The DUF3243 domain-containing protein from Dialister presents a mostly helical surface on which leucine, valine and alanine side chains lie among acidic and other polar groups. A binder must cover the nonpolar patches while leaving the neighbouring carboxylates either solvated or paired. Here the binder is a nanobody of 115 residues. Every structure and binding effect described is a computational prediction, not a measurement.

Target sequence: MTKIEQLKAELIRLTVEKGYPEELGTLMAAQLGTEYAMNRMVSYLSHVTPGSAEEMVDEMLAICDDRNFFMEKKKAEHYQQKYNQMLWDAKNN

Starting nanobody: QVQLQESGGGLVQAGGSLRLSCAASGSISSTTITTWYRQAPGKQREWVATMFKEGRTFYASSVEGRFTLSRDNAKNTVYLQMNSLKPEDTAVYYCNLLKDDENYWGQGTQVTVSS

The predicted pose of the binder on its target:
């Protein structure tokens, strides 16, 4: 199980533990998208019990709008492109 | 691959109504999660409403009682009925579909509410 899959499972587990629908956890994991962002949301839910689904989603959106989220997303895209180019070079050489 | 097209935005006076549409190029089912977000210039993106599986809906407190989600699976379209509009509702509205663990986004549709 990959790190992202582990974090998604933990996010969903925490969401249900706090009394919210499983589907909300699934939605948030998809929106967060990266290990970095999911770790932040998992940390939040590990220490906070949101009073509403809105409060929970607002924190998720704040994480998504954070400058570090955009920087980590750009790094992941860069490394994926670099990896794809390496695979192409190996296949065609 | 699913592509989304939002429509129905425009200029409306406070107290008016608009119905936004989010039409999908692929099938929408009861297992698809649909979310509307909005973003005003210079502001943080806001969650507006989500329709979960089987049609269960949740709304942000700022729109609850005024906005209603619905889905027409035959037309592969999700609607956001917006009533009693306020200037604070002015934003670009974005539709998101989560299907098979993949996100699909529309381009956004502008809603402008004049006082």
């Amino acid at each position: 199980m990959t790190k992202i899959e582990q974090l998604k499972a933990e996010l969903i587990r925490l969401t249900v533990e706090k009394g919210y629908p499983e589907e909300l956890g699934t939605l948030m994991a998809a929106q967060l998208g990266t290990e970095y962002a999911m770790n932040r949301m998992v940390s939040y839910l590990s220490h906070v019990t949101p009073g509403s689904a809105e409060e929970m989603v607002d924190e998720m959106l704040a994480i998504c709008d954070d400058r570090n989220f955009f920087m980590e997303k750009k790094k992941a895209e860069h490394y994926q492109q670099k990896y794809n180019q390496m695979l192409w070079d190996a296949k065609n050489n | 691959q699913v592509q989304l097209q939002e429509s129905g935005g425009g200029l409306v006076q406070a107290g008016g109504s608009l119905r936004l549409s989010c039409a999908a190029s692929g099938s929408i089912s009861s297992t698809t999660i649909t979310t509307w977000y909005r973003q005003a210039p210079g502001k943080q993106r806001e969650w507006v409403a989500t329709m979960f599986k089987e049609g269960r809906t949740f709304y942000a407190s700022s729109v609850e009682g005024r906005f209603t989600l619905s889905r027409d699976n035959a037309k592969n379209t999700v609607y956001l009925q917006m009533n009693s509009l306020k200037p604070e509702d002015t934003a670009v509205y974005y539709c998101n579909l989560l299907k098979d663990d993949e996100n699909y986004w529309g381009q956004g549709t502008q809603v402008t509410v004049s006082s």

Residues are numbered sequentially along each chain, not by an antibody scheme. Initially, binder Ile33 in CDR1 and Phe52, Lys53 and Phe58 in CDR2 gather around target Pro21, Glu23 and Leu24. CDR3 meets target Lys8, Thr26, Ala30 and Gln31, while the framework reaches target Gln31, Glu54, Val57, Leu61 and Asp65. Each variant is compared with its parent, the best design so far, and its mutations are kept only if it improves on that parent.

## Leu98→Tyr

Leu98→Tyr is of interest because it is predicted to impair binding severely. In the parent, this CDR3 leucine rests against target Thr26 and Ala30. The variant cannot be placed reliably on the target, so crowding by the larger ring is only a possible explanation.

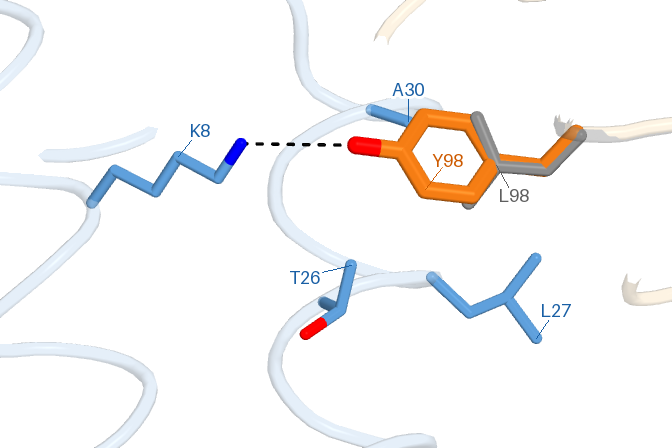
Leu98→Tyr near target Lys8, Thr26, Leu27 and Ala30, with the old side chain gray, the new one orange and target residues blue. The close-ups each come from a single predicted structure, whose polar contacts are dashed; the text goes by what most predictions agree on, which may be fewer bonds.

## Lys53→Ser, Arg56→Gln and Lys99→Gln

The predicted affinity of the Lys53→Ser, Arg56→Gln and Lys99→Gln variant increases, and it becomes the parent. Where Lys53 merely lies against target Glu23, Ser53 makes backbone and side-chain hydrogen bonds. Arg56 only grazes target Pro21, and Gln56, Lys99 and Gln99 have no persistent contact. Binder Tyr37 also gains a hydrogen bond to target Gln31. The new bonds plausibly help, although no mutation can be credited alone.

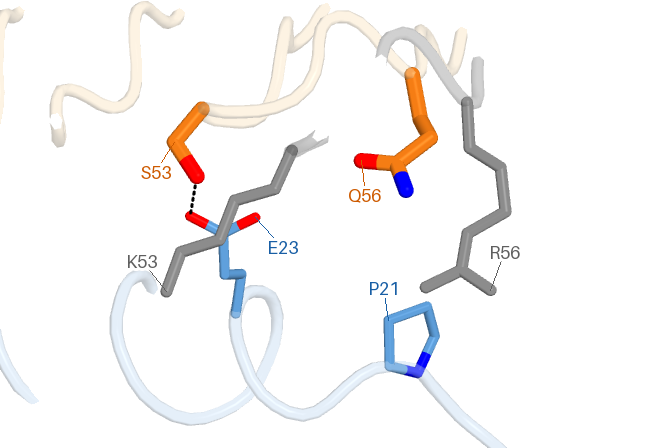
Lys53→Ser and Arg56→Gln with target Pro21 and Glu23.

## Ile33→Ser

Carrying Ile33→Ser, the binder is expected to attach about as firmly as the parent, which is retained. Packing against target Glu23 dwindles and binder Tyr37 loses target Gln31, but binder Leu98 gains target Leu27. A large hydrophobic side chain therefore seems dispensable at position 33.

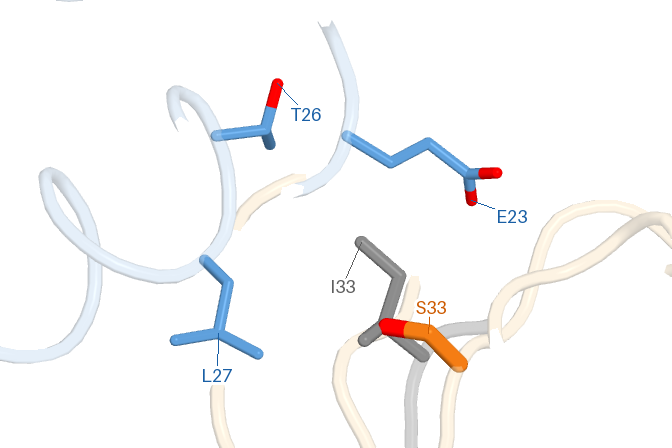
Ile33→Ser with target Glu23, Thr26 and Leu27.

## Ile33→Asn, Thr50→Met and Ser53→Tyr

If the binder receives Ile33→Asn, Thr50→Met and Ser53→Tyr, it is predicted to bind much less strongly. Met50 packs against target Leu24, whereas Thr50 only brushes target Leu27. However, positions 33 and 53 both disengage from target Glu23, and the lost hydrogen bonds may contribute to the decline.

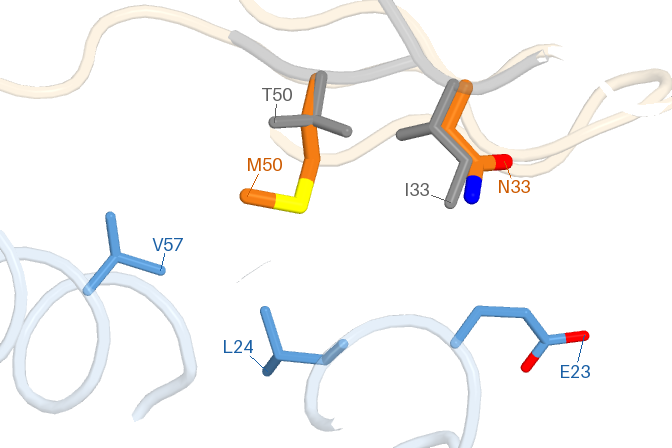
Ile33→Asn and Thr50→Met with target Glu23, Leu24 and Val57, the parent superimposed on the new pose.

## Ile33→Asn, Thr35→Tyr and Asn103→Leu

Computationally, the binder carrying Ile33→Asn, Thr35→Tyr and Asn103→Leu compares very unfavourably with the parent and has no dependable binding geometry. Leucine cannot reproduce the side-chain hydrogen bonding of Asn103, whose partners are target Gln31 and the backbone of target Ala30. Tyrosine adds bulk near target Leu27, and asparagine replaces the isoleucine beside target Glu23. These effects cannot be separated.

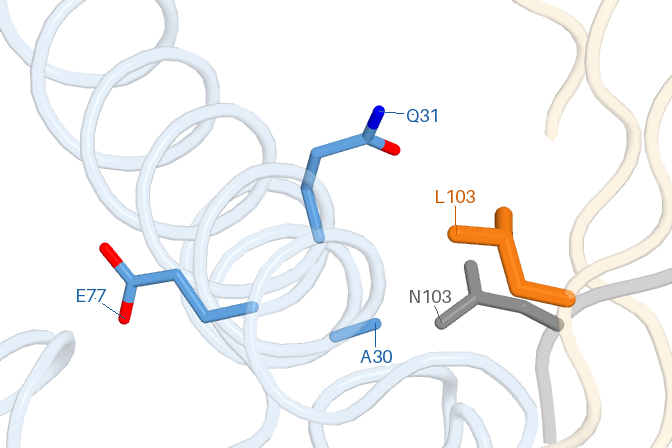
Asn103→Leu with target Ala30, Gln31 and Glu77.

## Glu54→Asp

With Glu54→Asp in the binder's CDR2, predicted binding comes out stronger than for the parent, and the mutation is kept. The glutamate has no lasting contact, while the shorter aspartate sits near the like charge of target Glu23. Binder Tyr37 also loses its interactions with target Gln31. These contacts do not explain the gain.

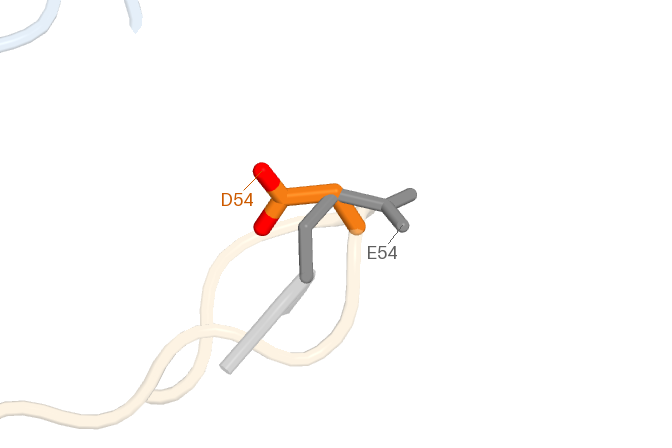
Binder Glu54→Asp, with no target residue close enough to be drawn.

## Thr31→Ile, Ile33→Arg and Thr35→Ser

The combination of Thr31→Ile, Ile33→Arg and Thr35→Ser merits attention because it greatly impairs modelled binding. In the parent, Ile33 lies against target Glu23 and Thr26, while Thr31 and Thr35 skim target Glu23 and Leu27, respectively. Arginine could in principle pair with the glutamate, but no credible complex emerges to support this.

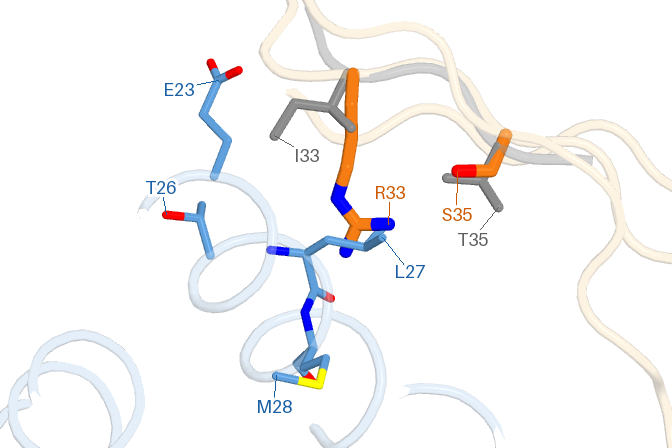
Ile33→Arg and Thr35→Ser with target Glu23, Thr26, Leu27 and Met28, the variant superimposed on the parent's pose.

## Phe52→Tyr, Ser53→Arg and Asp54→Asn

The computed affinity of the Phe52→Tyr, Ser53→Arg and Asp54→Asn variant falls sharply. Tyr52 keeps the packing against target Pro21, Glu23 and Leu24. Arg53 trades the serine's side-chain hydrogen bond for a salt bridge to target Glu23, and Asn54 removes a like charge. The contacts look favourable and leave the loss unexplained, a reminder that an added ion pair guarantees little.

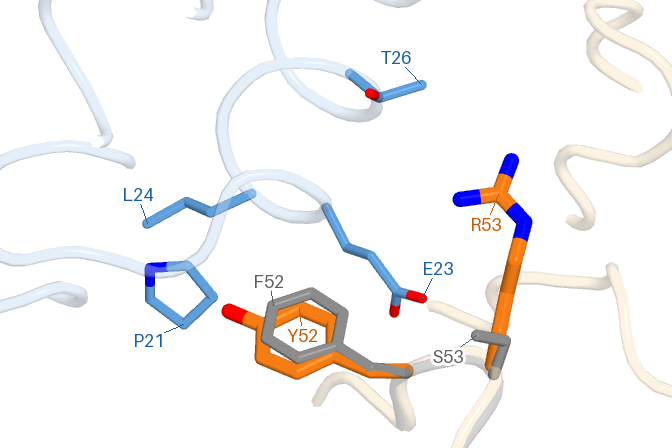
Phe52→Tyr and Ser53→Arg with target Pro21, Glu23, Leu24 and Thr26.

## Phe52→Val, Ser53→Thr and Asp101→Ser

Carrying Phe52→Val, Ser53→Thr and Asp101→Ser, the binder is expected to attach less firmly. Thr53 preserves the hydrogen bonds to target Glu23, but the short Val52 no longer reaches target Pro21 or Leu24, and Ser101 forfeits the salt bridge to target Lys8. Together these losses appear to outweigh new packing by binder Trp47 against target Ala53, and by binder Thr50 and Phe58 against target Leu24.

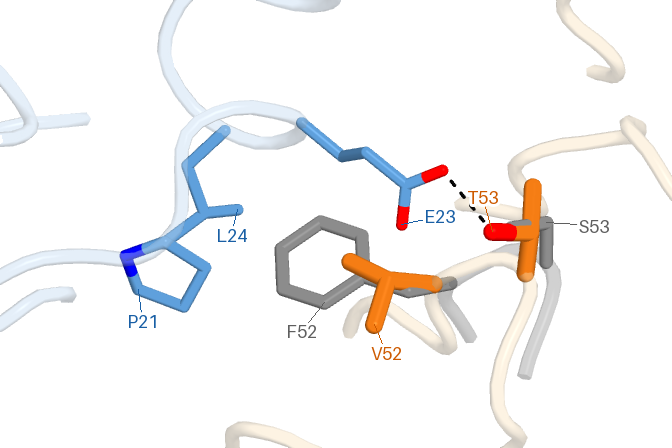
Phe52→Val and Ser53→Thr with target Pro21, Glu23 and Leu24.

## Ile33→Glu

If the binder receives Ile33→Glu, it is predicted to bind far less strongly, and its placement becomes uncertain. A carboxylate replaces a hydrocarbon that touches target Glu23 and Thr26. Since serine is tolerated here, charge repulsion or the cost of desolvation is a likelier cause than lost packing.

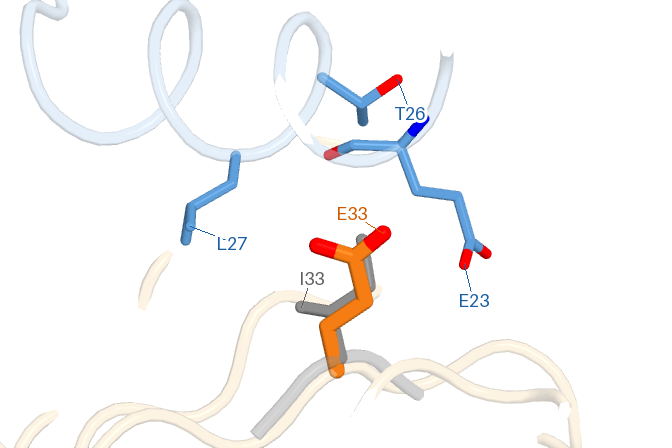
Ile33→Glu with target Glu23, Thr26 and Leu27, the variant superimposed on the parent's pose.

## Thr31→Leu, Phe52→Asn and Phe58→Leu

Computationally, the binder carrying Thr31→Leu, Phe52→Asn and Phe58→Leu binds far less favourably than the parent, with no trustworthy orientation. Thr31 and Phe58 have only marginal contacts in the parent, whereas Phe52 covers target Pro21, Glu23 and Leu24. A polar amide may suit that largely nonpolar patch poorly, although its effect is not isolated.

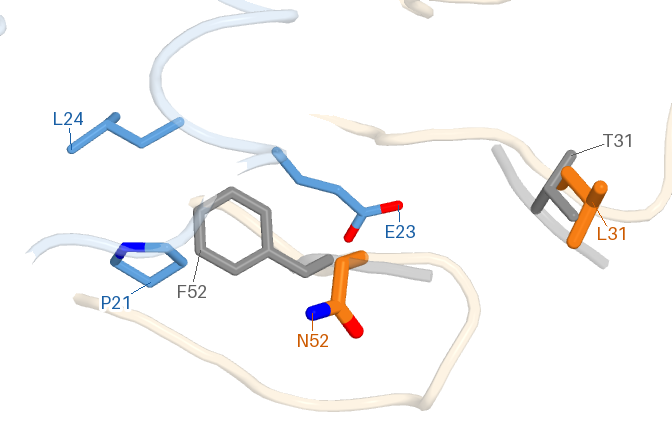
Phe52→Asn and Thr31→Leu with target Pro21, Glu23 and Leu24, the variant superimposed on the parent's pose.

## Leu98→Tyr in the current parent

With Leu98→Tyr, predicted binding again comes out much weaker than for the parent. This time the tyrosine is seen against target Thr26 and Ala30, the same partners as leucine. Lost contact is thus no explanation, and the rigid phenol may simply fit this helical surface less well.

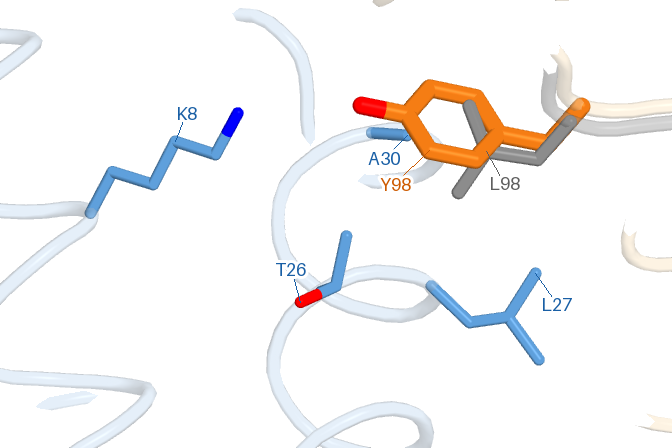
Leu98→Tyr with target Lys8, Thr26, Leu27 and Ala30.

## Phe52→Leu

Phe52→Leu is of interest because it improves predicted binding, and it is carried forward. Leucine retains the contacts with target Pro21, Glu23 and Leu24. Binder Phe58 now also reaches target Leu24 and Ala53, and binder Asp54 no longer lies close to target Glu23. The smaller side chain may let CDR2 settle better while still covering the patch.

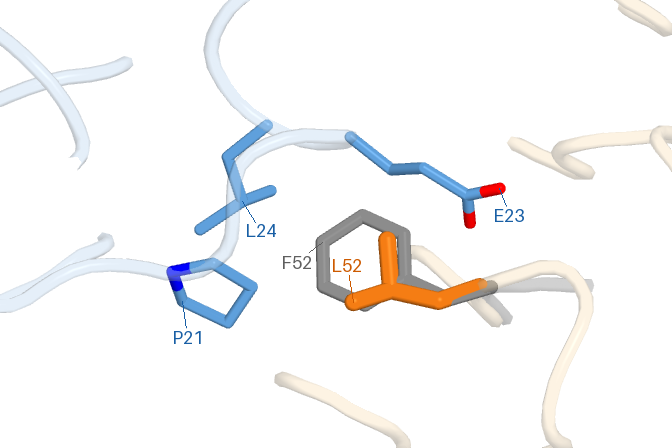
Phe52→Leu with target Pro21, Glu23 and Leu24.

## Leu52→Phe, Phe58→Leu and Leu98→Met

The modelled affinity of the Leu52→Phe, Phe58→Leu and Leu98→Met variant decreases greatly. Restoring Phe52 undoes a favourable mutation, and binder Asp54 again approaches target Glu23. Leu58 keeps target Pro21 but loses Leu24 and Ala53, suggesting that the ring's reach matters. Met98 adds contact with target Leu27, and binder Tyr37 and Asn96 gain hydrogen bonds to target Gln31, evidently without compensating.

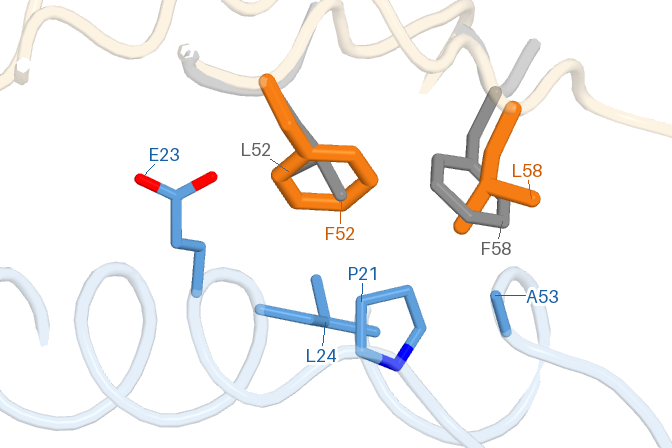
Leu52→Phe and Phe58→Leu with target Pro21, Glu23, Leu24 and Ala53.

## Ser53→Tyr

Carrying Ser53→Tyr, the binder is predicted to attach less firmly. Tyrosine leans against target Glu23 but lacks the serine's backbone and side-chain hydrogen bonds. This single mutation supports the inference that the carboxylate is better served by a closely placed donor than by packing alone.

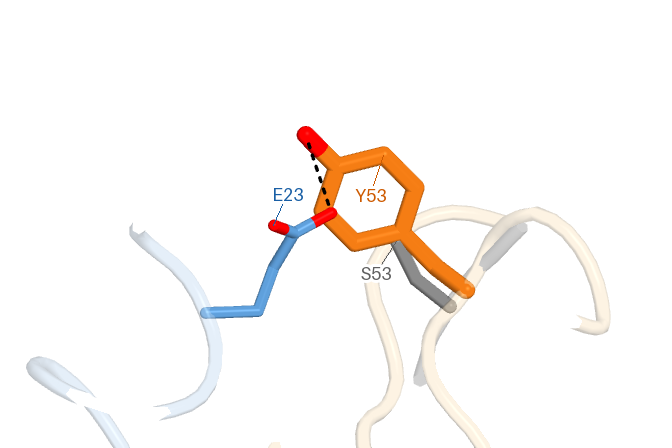
Ser53→Tyr with target Glu23.

## Ile33→Phe

If the binder receives Ile33→Phe, it is expected to bind less strongly. The ring meets target Glu23, Thr26 and Leu27, as isoleucine does. Binder Leu98 gains target Leu27, but binder Asp54 returns to the vicinity of target Glu23. The added bulk may disturb how the neighbouring loops sit.

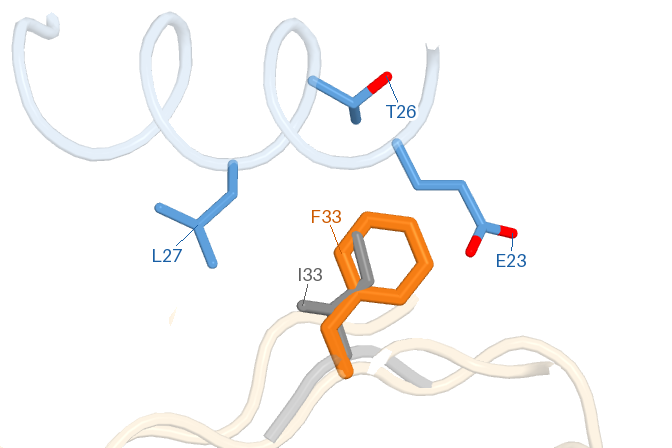
Ile33→Phe with target Glu23, Thr26 and Leu27.

## The resulting interface

The best design carries Phe52→Leu, Lys53→Ser, Glu54→Asp, Arg56→Gln and Lys99→Gln. It is predicted to bind far better than the starting nanobody, through a confidently modelled interface.

Final sequence: QVQLQESGGGLVQAGGSLRLSCAASGSISSTTITTWYRQAPGKQREWVATMLSDGQTFYASSVEGRFTLSRDNAKNTVYLQMNSLKPEDTAVYYCNLLQDDENYWGQGTQVTVSS

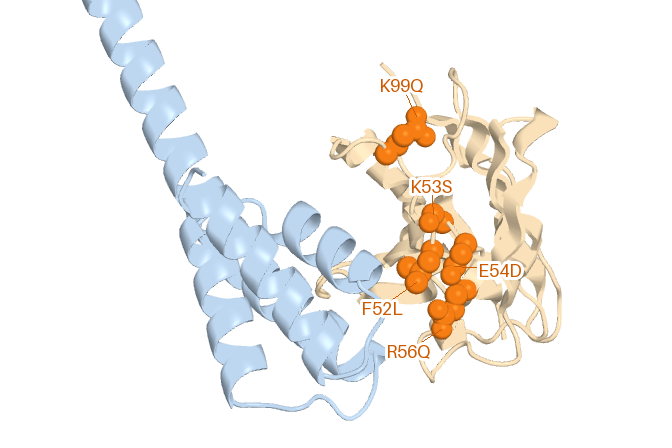
The final complex, with the target pale blue, the binder pale orange and the side chains that differ from the start as orange spheres.

The predictions favour a small hydrogen-bonding residue at binder position 53, facing target Glu23, amid well-fitted nonpolar side chains: leucine at 52 over target Pro21 and Leu24, probably phenylalanine at 58, and leucine at 98 against target Thr26 and Ala30. Position 33 accepts isoleucine or serine, and position 54 prefers aspartate to glutamate for unclear reasons.

The design also retains polar links from binder Asp101 to target Lys8, binder Asn103 to target Ala30 and binder Ser61 to target Glu54, along with framework packing by Tyr37, Gln44, Trp47 and Trp105, although none is tested alone. The predictions argue against glutamate or phenylalanine at binder position 33 and tyrosine at 53 or 98. Overall, they favour side chains that fit this surface over those that merely add bulk.